# Varying a minibinder against bacterial nitric oxide synthase

Target, a sequence from bacterial nitric oxide synthase: MKRVLIAYFSRTGMTEQMAEFIAEGVRLSGNAVDLKKISTIKSEKDLEGYDGYIFGCPTYHKNMTENFKTFLFMAEKAGLKGKAGGAFGSSTHSGEAPGVIFDTMEFVFSMKMTSLGPFDLREKMVDTDEGSKACQDYGRTLGDMLG

Starting minibinder, 68 residues: SKERILRLMEIFYDFMIPYLDGHPELKKKMEEKYDRILKNPESVSDEEIIDFLMEFLKEVFEVIEANQ

Computed backbone of the complex, before any changes:
């Protein structure tokens, strides 16, 4: 059994709901999962000890939020090289945040990224059977990377 | 791929460059490297762009820690 951290920011609760469904997917892969709001992560030491990381942030102004940029800067210090990585978020118009986060994890942190790529889901889909299944599939696929 | 890496570089550079305001020689060095990449990004390998970004973040991080 391996351990996955899902760290996220959510303003309206939609990205938080995605995080919960993604966590179910990780559990379905036979792995342990912790969900943490980035506000509770005070230093890079709080990120240590996991085998996989899934970071989530909603898209505002075609980008991730400012507090999430600060979080990613701190996360660089945690030594995530080679760990499994994924990124997700909800959106109402465009969904660029997961892509930027995913690229940071791949190119700056040198993580091993999920084959599913970054995962954006429109808010209207989050509370549907199709949306919850997509979130669970995302979490399961990342968990399956851990062997 | 180069478009993704350039966008990533721009996002972090714009966010972090003000942290170097108190270190004008270091700031000028980083600005010159950044401007060189933007002038002709196709002449710079993806690896060189990532190397600059990693150097830039390391320098900013060291400045932030030195102020604590």
């Amino acid at each position: 059994m391996k351990r996955v951290l899902i760290a996220y920011f959510s303003r309206t609760g939609m990205t938080e709901q995605m995080a919960e469904f993604i966590a179910e997917g990780v559990r379905l892969s036979g792995n342990a999962v912790d969900l943490k709001k980035i506000s509770t992560i005070k230093s890079e030491k709080d990120l240590e000890g996991y085998d996989g990381y899934i970071f989530g942030c909603p898209t505002y102004h075609k980008n991730m939020t400012e507090n999430f940029k600060t979080f990613l800067f701190m996360a660089e210090k945690a030594g995530l090289k080679g760990k499994a990585g994924g990124a997700f978020g909800s959106s109402t118009h465009s969904g660029e945040a997961p892509g930027v986060i995913f690229d940071t994890m791949e190119f700056v942190f040198s993580m091993k990224m999920t084959s599913l790529g970054p995962f954006d889901l429109r808010e209207k889909m989050v509370d549907t059977d199709e949306g919850s299944k997509a979130c669970q599939d995302y979490g399961r696929t990342l968990g399956d990377m851990l062997g | 791929s180069k478009e993704r890496i350039l966008r990533l570089m721009e996002i972090f550079y714009d966010f972090m460059i003000p942290y170097l305001d108190g270190h004008p020689e270091l700031k000028k060095k980083m600005e010159e490297k950044y401007d060189r990449i933007l002038k002709n990004p196709e002449s710079v390998s993806d690896e060189e762009i990532i190397d600059f970004l990693m150097e830039f973040l390391k320098e900013v991080f060291e400045v932030i820690e030195a102020n604590q």

The site lies mostly on target helices, where Phe73, Val100, Thr104, Phe107 and Val108 offer a largely nonpolar surface among charged residues such as Lys69, Lys77 and Asp103. The binder meets it with helices 1 and 3. All structures and outcomes here are computed predictions, untested by experiment.

Each variant is compared with its parent, the best design up to that point.

## p.Leu8Tyr

Leu8, in binder helix 1, rests against the target's Asp103, Thr104 and Phe107. Changing it to tyrosine is predicted to be tolerated, with no real gain, so the starting design remains the parent.

Tyr8 keeps those contacts, reaches target Val108 and hydrogen-bonds to Thr104, while binder Ile50 loses touch with target Phe107. The gains and the loss may cancel.

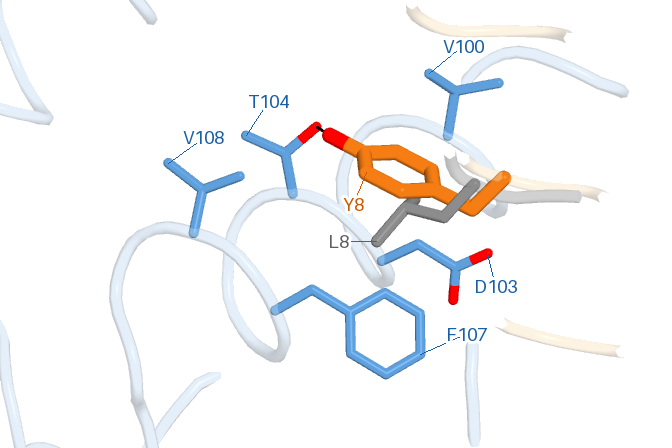
The p.Leu8Tyr change, with the old binder laid onto the new pose, shows the old side chain in gray, the new in orange and target Asp103, Thr104, Phe107 and Val108 in blue. Throughout, dashed lines are the polar contacts of just the one model drawn; the text counts only contacts that most of the models share.

## p.Leu8Ile

The same leucine becomes isoleucine, which has equal size but branches closer to the backbone. This variant comes out far ahead in the prediction and becomes the parent.

Ile8 touches target Asp103 and Phe107 but not Thr104, and binder Glu65 loses its salt bridge to target Lys77. These contacts do not explain the gain, though isoleucine's shape may simply fit better.

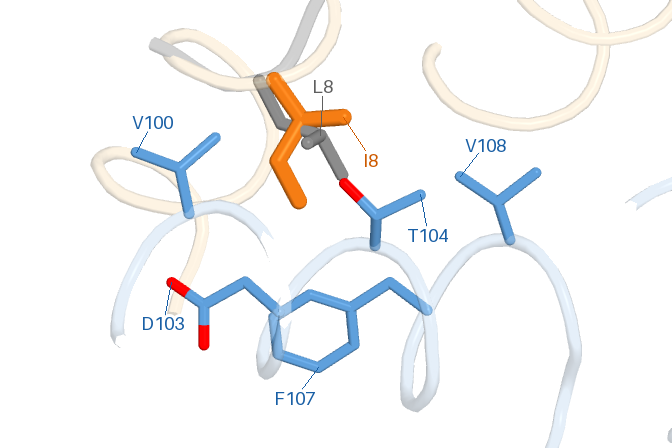
Target Val100, Asp103, Thr104, Phe107 and Val108 are drawn around p.Leu8Ile.

## p.Phe12Ala

In the parent, Phe12 of helix 1 lies against target Lys69, Leu72 and Thr104. Trimming it to alanine is predicted to be very damaging.

The binder can no longer be placed with confidence. Removing the ring probably leaves a gap that this parent cannot close.

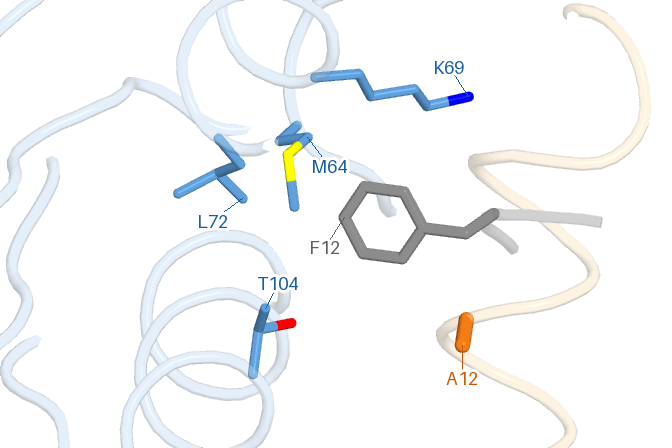
The p.Phe12Ala change appears beside target Met64, Lys69, Leu72 and Thr104.

## p.Ile5Met and p.Phe12His

Methionine replaces Ile5, a helix 1 contact for target Phe107, and histidine replaces Phe12 beside target Leu72. The pair falls far behind in the prediction.

No reliable arrangement of the complex emerges. A polar ring may be poorly suited to this spot, but the effects of the two changes cannot be separated.

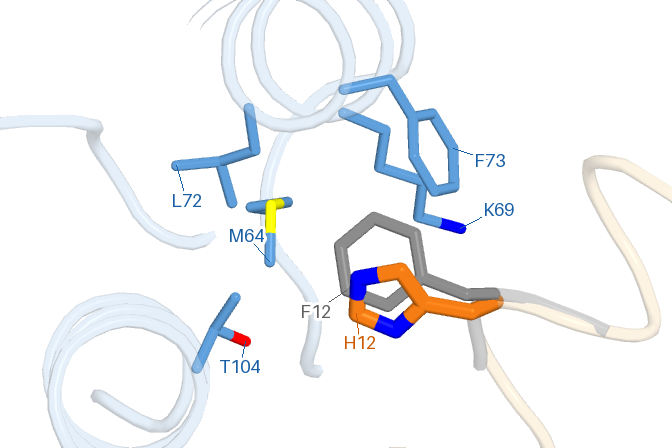
Target Met64, Lys69, Leu72, Phe73 and Thr104 are shown with p.Phe12His.

## p.Leu53Ile

Leu53, in binder helix 3, only grazes target Val108. With isoleucine there, the variant comes out far behind its parent in the prediction.

Ile53 sits more fully against Val108. Binder Phe61 reaches target Met74 and binder Glu65 regains target Lys77, while binder Arg4 loses its salt bridge to target Glu106. Nothing here clearly accounts for so large a drop, and added contacts evidently need not improve a design.

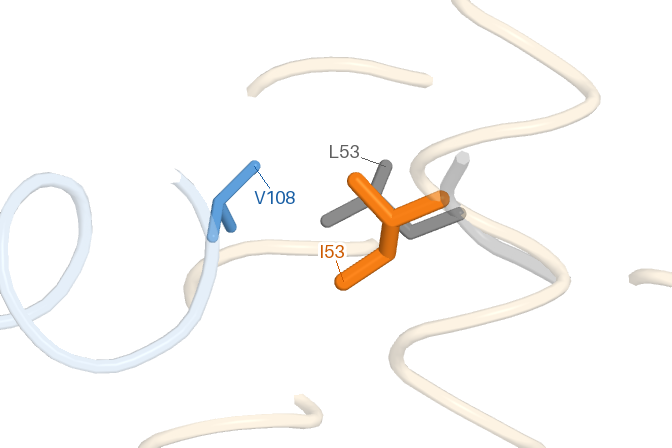
The p.Leu53Ile change is shown next to target Val108.

## p.Ile11Thr

Ile11 of helix 1 touches target Lys69 and Val100. Threonine, also branched but smaller and bearing a hydroxyl, is predicted to be damaging.

Thr11 keeps Lys69 and hydrogen-bonds to Asn63 in a target loop, but lets go of Val100. The new bond apparently does not repay the lost nonpolar packing.

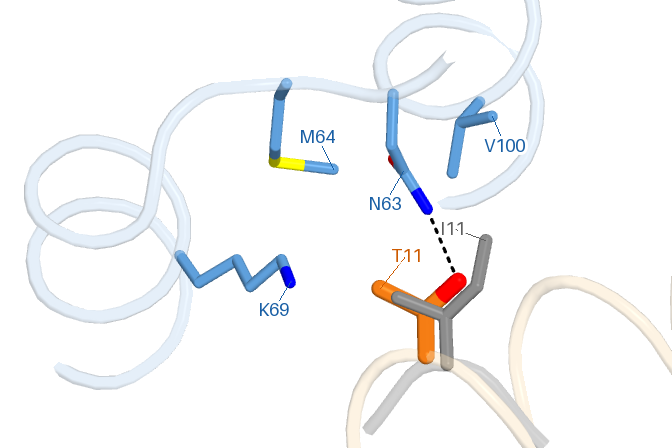
Target Asn63, Met64, Lys69 and Val100 frame p.Ile11Thr.

## p.Phe15Gln

Further along helix 1, Phe15 leans on target Glu66 and Lys69. Changing it to glutamine puts the variant far behind in the prediction.

Gln15 retains both neighbors and adds a hydrogen bond to Lys69, so the contacts offer no clear explanation. A flexible amide may be a poor substitute for a flat, rigid ring.

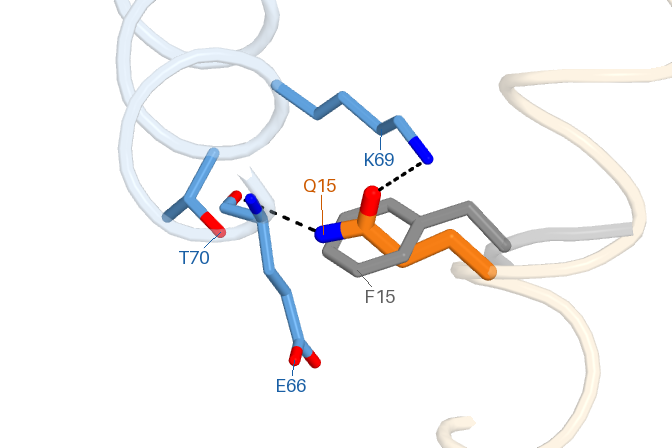
The p.Phe15Gln change is drawn with target Glu66, Lys69 and Thr70.

## p.Met16Val and p.Phe61Asp

Met16 of helix 1, which touches target Phe73, becomes valine. Phe61 of helix 3, which touches target Phe73 and Lys77, becomes aspartate. The variant comes out level with the parent in the prediction and is not carried forward.

Val16 still meets Phe73, whereas Asp61 gives it up and forms a salt bridge with Lys77. Binder Phe15 also shifts from target Glu66 to Thr70. The charge pair may offset the lost aromatic contact.

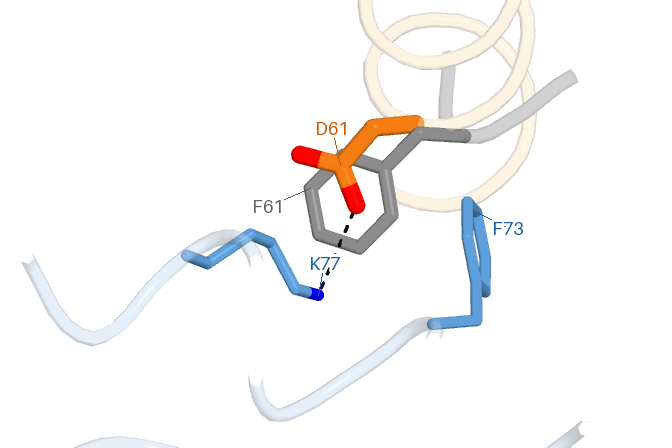
Target Phe73 and Lys77 appear alongside p.Phe61Asp.

## p.Ser1Phe

Ser1, at the binder's nonhelical N terminus, just brushes target Phe107. A phenylalanine here is predicted to be strongly damaging.

The new ring does settle against Phe107, while the salt bridge from binder Arg4 to target Glu106 disappears. Bulk at the terminus might disturb the seating of helix 1, but the cause is unclear.

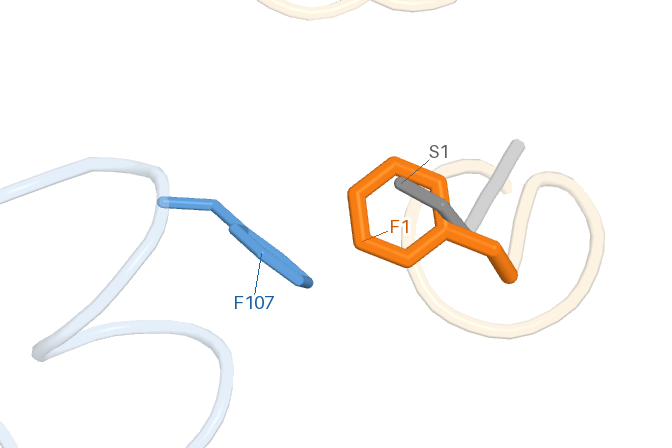
The p.Ser1Phe change is shown with target Phe107.

## p.Phe12Lys

Lysine takes the place of binder Phe12, the ring against target Lys69, Leu72 and Thr104. In the prediction, this variant lands far behind.

Its position on the target is uncertain. A positive charge is probably costly both beside nonpolar Leu72 and near the like charge of Lys69.

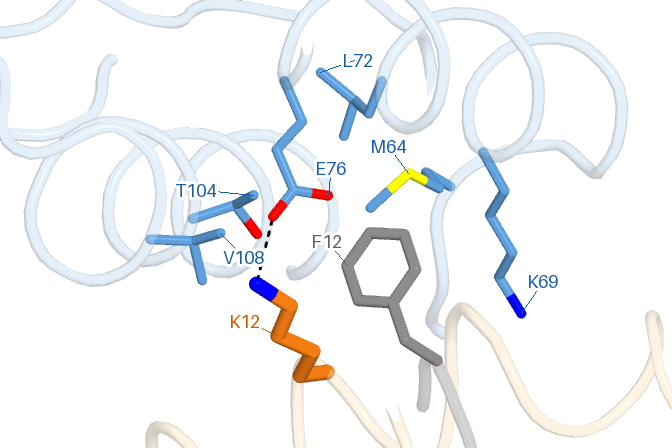
A close-up of p.Phe12Lys includes target Lys69, Leu72, Glu76 and Thr104.

## p.Ile11Asp

Binder Ile11, in contact with target Lys69 and Val100, becomes aspartate. The change is predicted to be severely damaging.

Although aspartate could in principle pair with Lys69, no dependable complex is found. Together with the threonine result, this suggests that position 11 needs nonpolar surface to cover Val100.

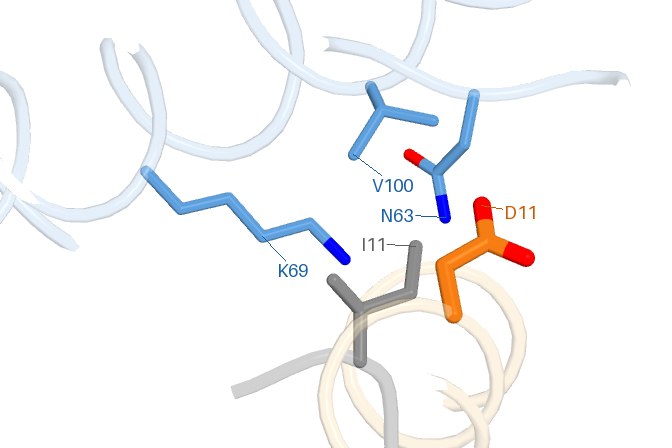
Target Asn63, Lys69 and Val100 are drawn near p.Ile11Asp.

## p.Ile8Met

Binder Ile8, which touches target Asp103 and Phe107, gives way to the longer, unbranched methionine. The variant trails far behind in the prediction.

The binder has no well-defined placement. Nonpolar character alone seems insufficient here, and methionine may lack isoleucine's compact fit.

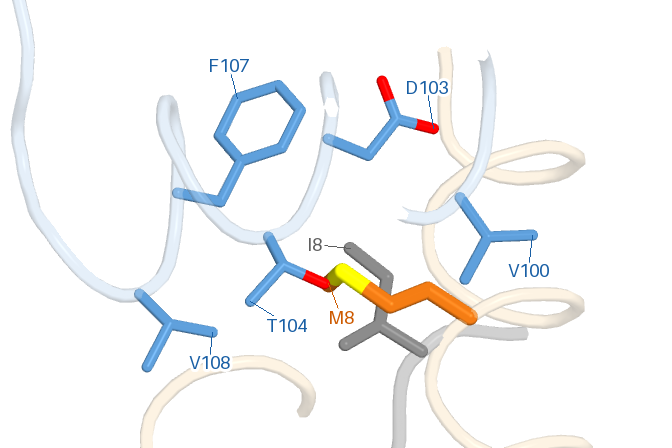
The p.Ile8Met change appears among target Val100, Asp103, Thr104, Phe107 and Val108.

## p.Ile8Gln and p.Phe61Ile

Glutamine replaces binder Ile8 beside target Asp103 and Phe107, and isoleucine replaces binder Phe61 beside target Phe73 and Lys77. Together they are predicted to be very damaging.

The modelled complex is too uncertain to read contacts from. Both contact helices are altered, so this variant alone cannot assign the blame.

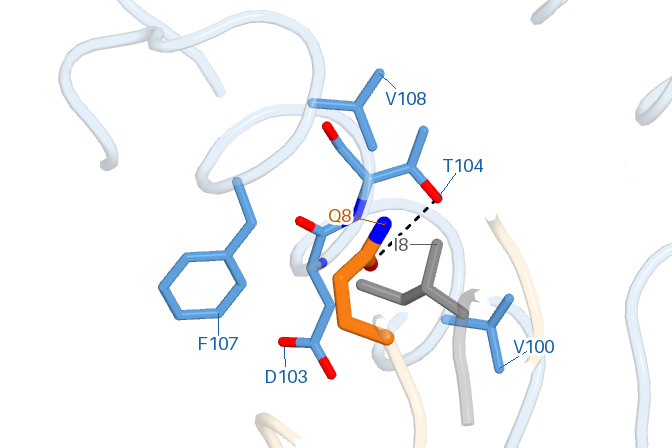
Target Asp103, Thr104, Phe107 and Val108 are shown around p.Ile8Gln in the double variant.

## p.Ile8Gln

Now glutamine replaces binder Ile8, next to target Asp103 and Phe107, with binder Phe61 left intact. This too comes out far behind in the prediction.

Again there is no trustworthy placement, so the position 8 change is sufficient for a large loss. A flexible polar side chain likely sits poorly against the target's Phe107 ring.

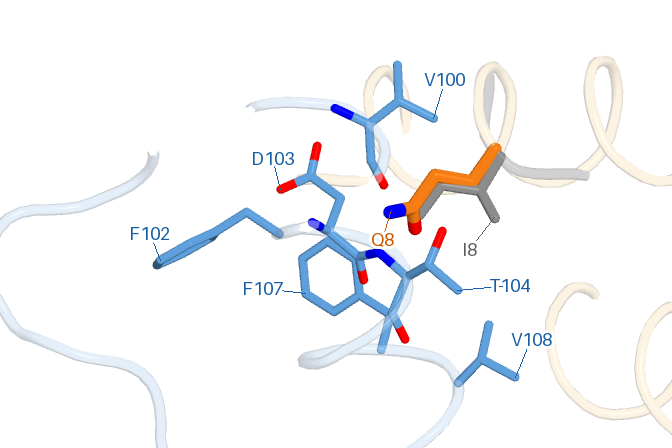
The p.Ile8Gln variant is laid onto the parent's pose, with target Val100, Phe102, Asp103, Thr104, Phe107 and Val108.

## p.Ile5Glu

Binder Ile5 rests on target Phe107. Introducing glutamate is predicted to be highly damaging.

The binder's docking becomes uncertain. The change probably removes nonpolar cover from Phe107, and it adds negative charge near a target stretch that already carries Asp103 and Glu106.

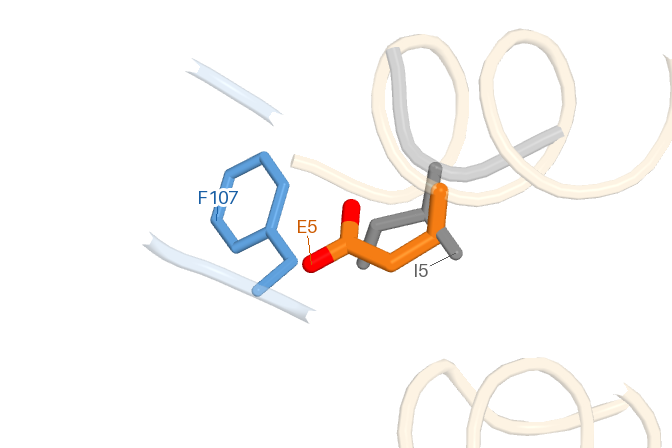
The p.Ile5Glu variant is laid onto the parent's pose beside target Phe107.

## p.Phe15His

Binder Phe15, against target Glu66 and Lys69, becomes histidine. The change is predicted to be advantageous, and it joins p.Leu8Ile in the new parent.

His15 keeps both contacts and hydrogen-bonds to target Thr70 and to the side chain and backbone of Glu66. Elsewhere, binder Ile11 gains target Asn63, and binder Arg4 loses its salt bridge to target Glu106. Unlike glutamine, histidine supplies polar atoms while remaining a flat ring, which may be why it suits this polar patch.

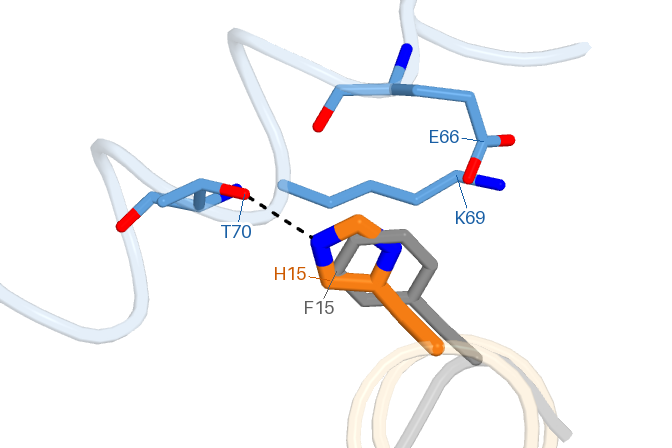
Target Glu66, Lys69 and Thr70 accompany p.Phe15His.

## p.Ile8Lys and p.Phe61Arg

Positive charges replace binder Ile8, at target Asp103 and Phe107, and binder Phe61, at target Phe73 and Lys77. The variant comes out behind in the prediction.

The binder docks differently: Lys8 hydrogen-bonds to the backbone of target Val108, while Arg61 meets target Gly99 and forms a salt bridge with Asp103. These polar contacts seem not to make up for the original packing, though neither change can be singled out.

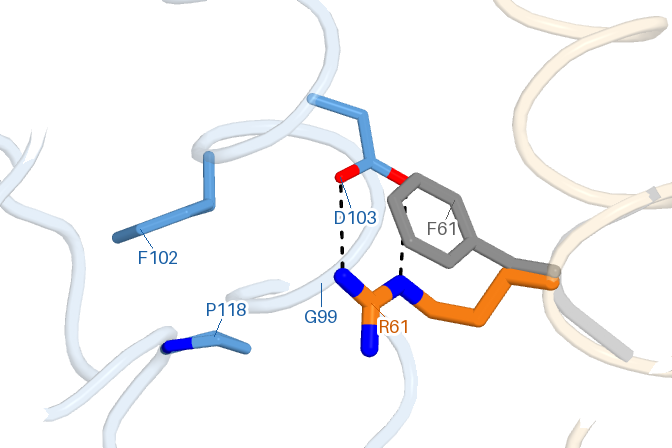
The p.Phe61Arg change, with the old binder laid onto the new pose, is shown near target Gly99, Phe102, Asp103 and Pro118.

## p.Phe12Ala and p.Leu53Ile

Binder Phe12, against target Lys69, Leu72 and Thr104, becomes alanine, and binder Leu53, scarcely in reach of target Val108, becomes isoleucine. The pair comes out ahead in the prediction and is carried forward, although each change alone is predicted to be very damaging in the earlier parent.

Ala12 touches target Phe73 and Ile53 engages Val108. Binder Ile8 gains target Thr104 and Val108, and binder Ile11 trades target Asn63 for Phe73. Binder Arg7 loses a hydrogen bond to the backbone of target Lys62, and binder Val60 leaves Phe73.

Removing the large ring may let the helices settle in a way that Ile53 supports. However, this parent also carries His15, so the reversal could depend on the pairing, on that histidine, or on both.

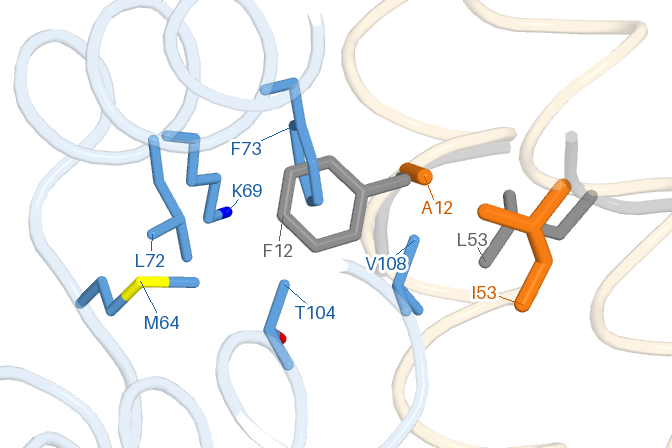
The changes p.Phe12Ala and p.Leu53Ile are shown with target Met64, Lys69, Leu72, Phe73, Thr104 and Val108.

## The resulting design

The best design combines p.Leu8Ile, p.Phe12Ala, p.Phe15His and p.Leu53Ile. It comes out far ahead of the start in the prediction, and its interface is modelled with confidence.

Final sequence: SKERILRIMEIAYDHMIPYLDGHPELKKKMEEKYDRILKNPESVSDEEIIDFIMEFLKEVFEVIEANQ

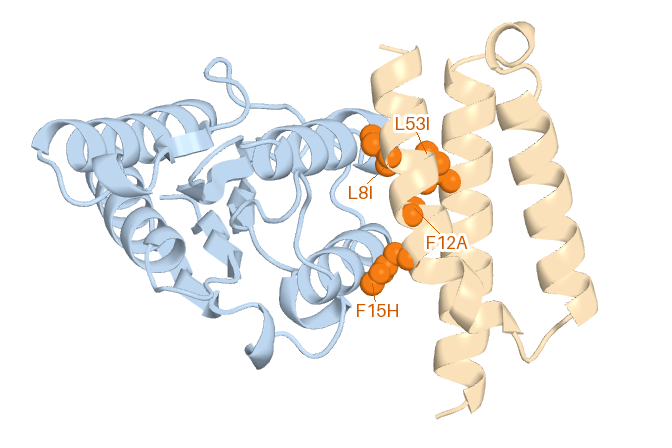
The whole final complex shows the target in pale blue, the binder in pale orange and the side chains that differ from the start as orange spheres.

## What this target wants from a binder

The predictions favor compact nonpolar side chains over target Val100, Thr104, Phe107 and Val108. Isoleucines at binder positions 5, 8 and 11 supply these, joined by Ile50 and Ile53 from helix 3, while binder Arg4 pairs with target Asp103. Shape matters at position 8, where isoleucine is preferred to leucine, tyrosine and methionine.

Beside target Glu66 and Thr70, they favor a ring that can hydrogen-bond, namely histidine at binder position 15. Binder Met16, Leu57 and Phe61 help cover target Phe73, and this region allows some latitude, since valine at 16 with aspartate at 61 is tolerated.

The predictions argue against polar or charged residues at binder positions 5, 8 and 11, lysine at 12, glutamine at 15 and phenylalanine at the N terminus. Alanine at 12 and isoleucine at 53 are favored only where they appear together alongside His15, so those three residues are best kept as a set.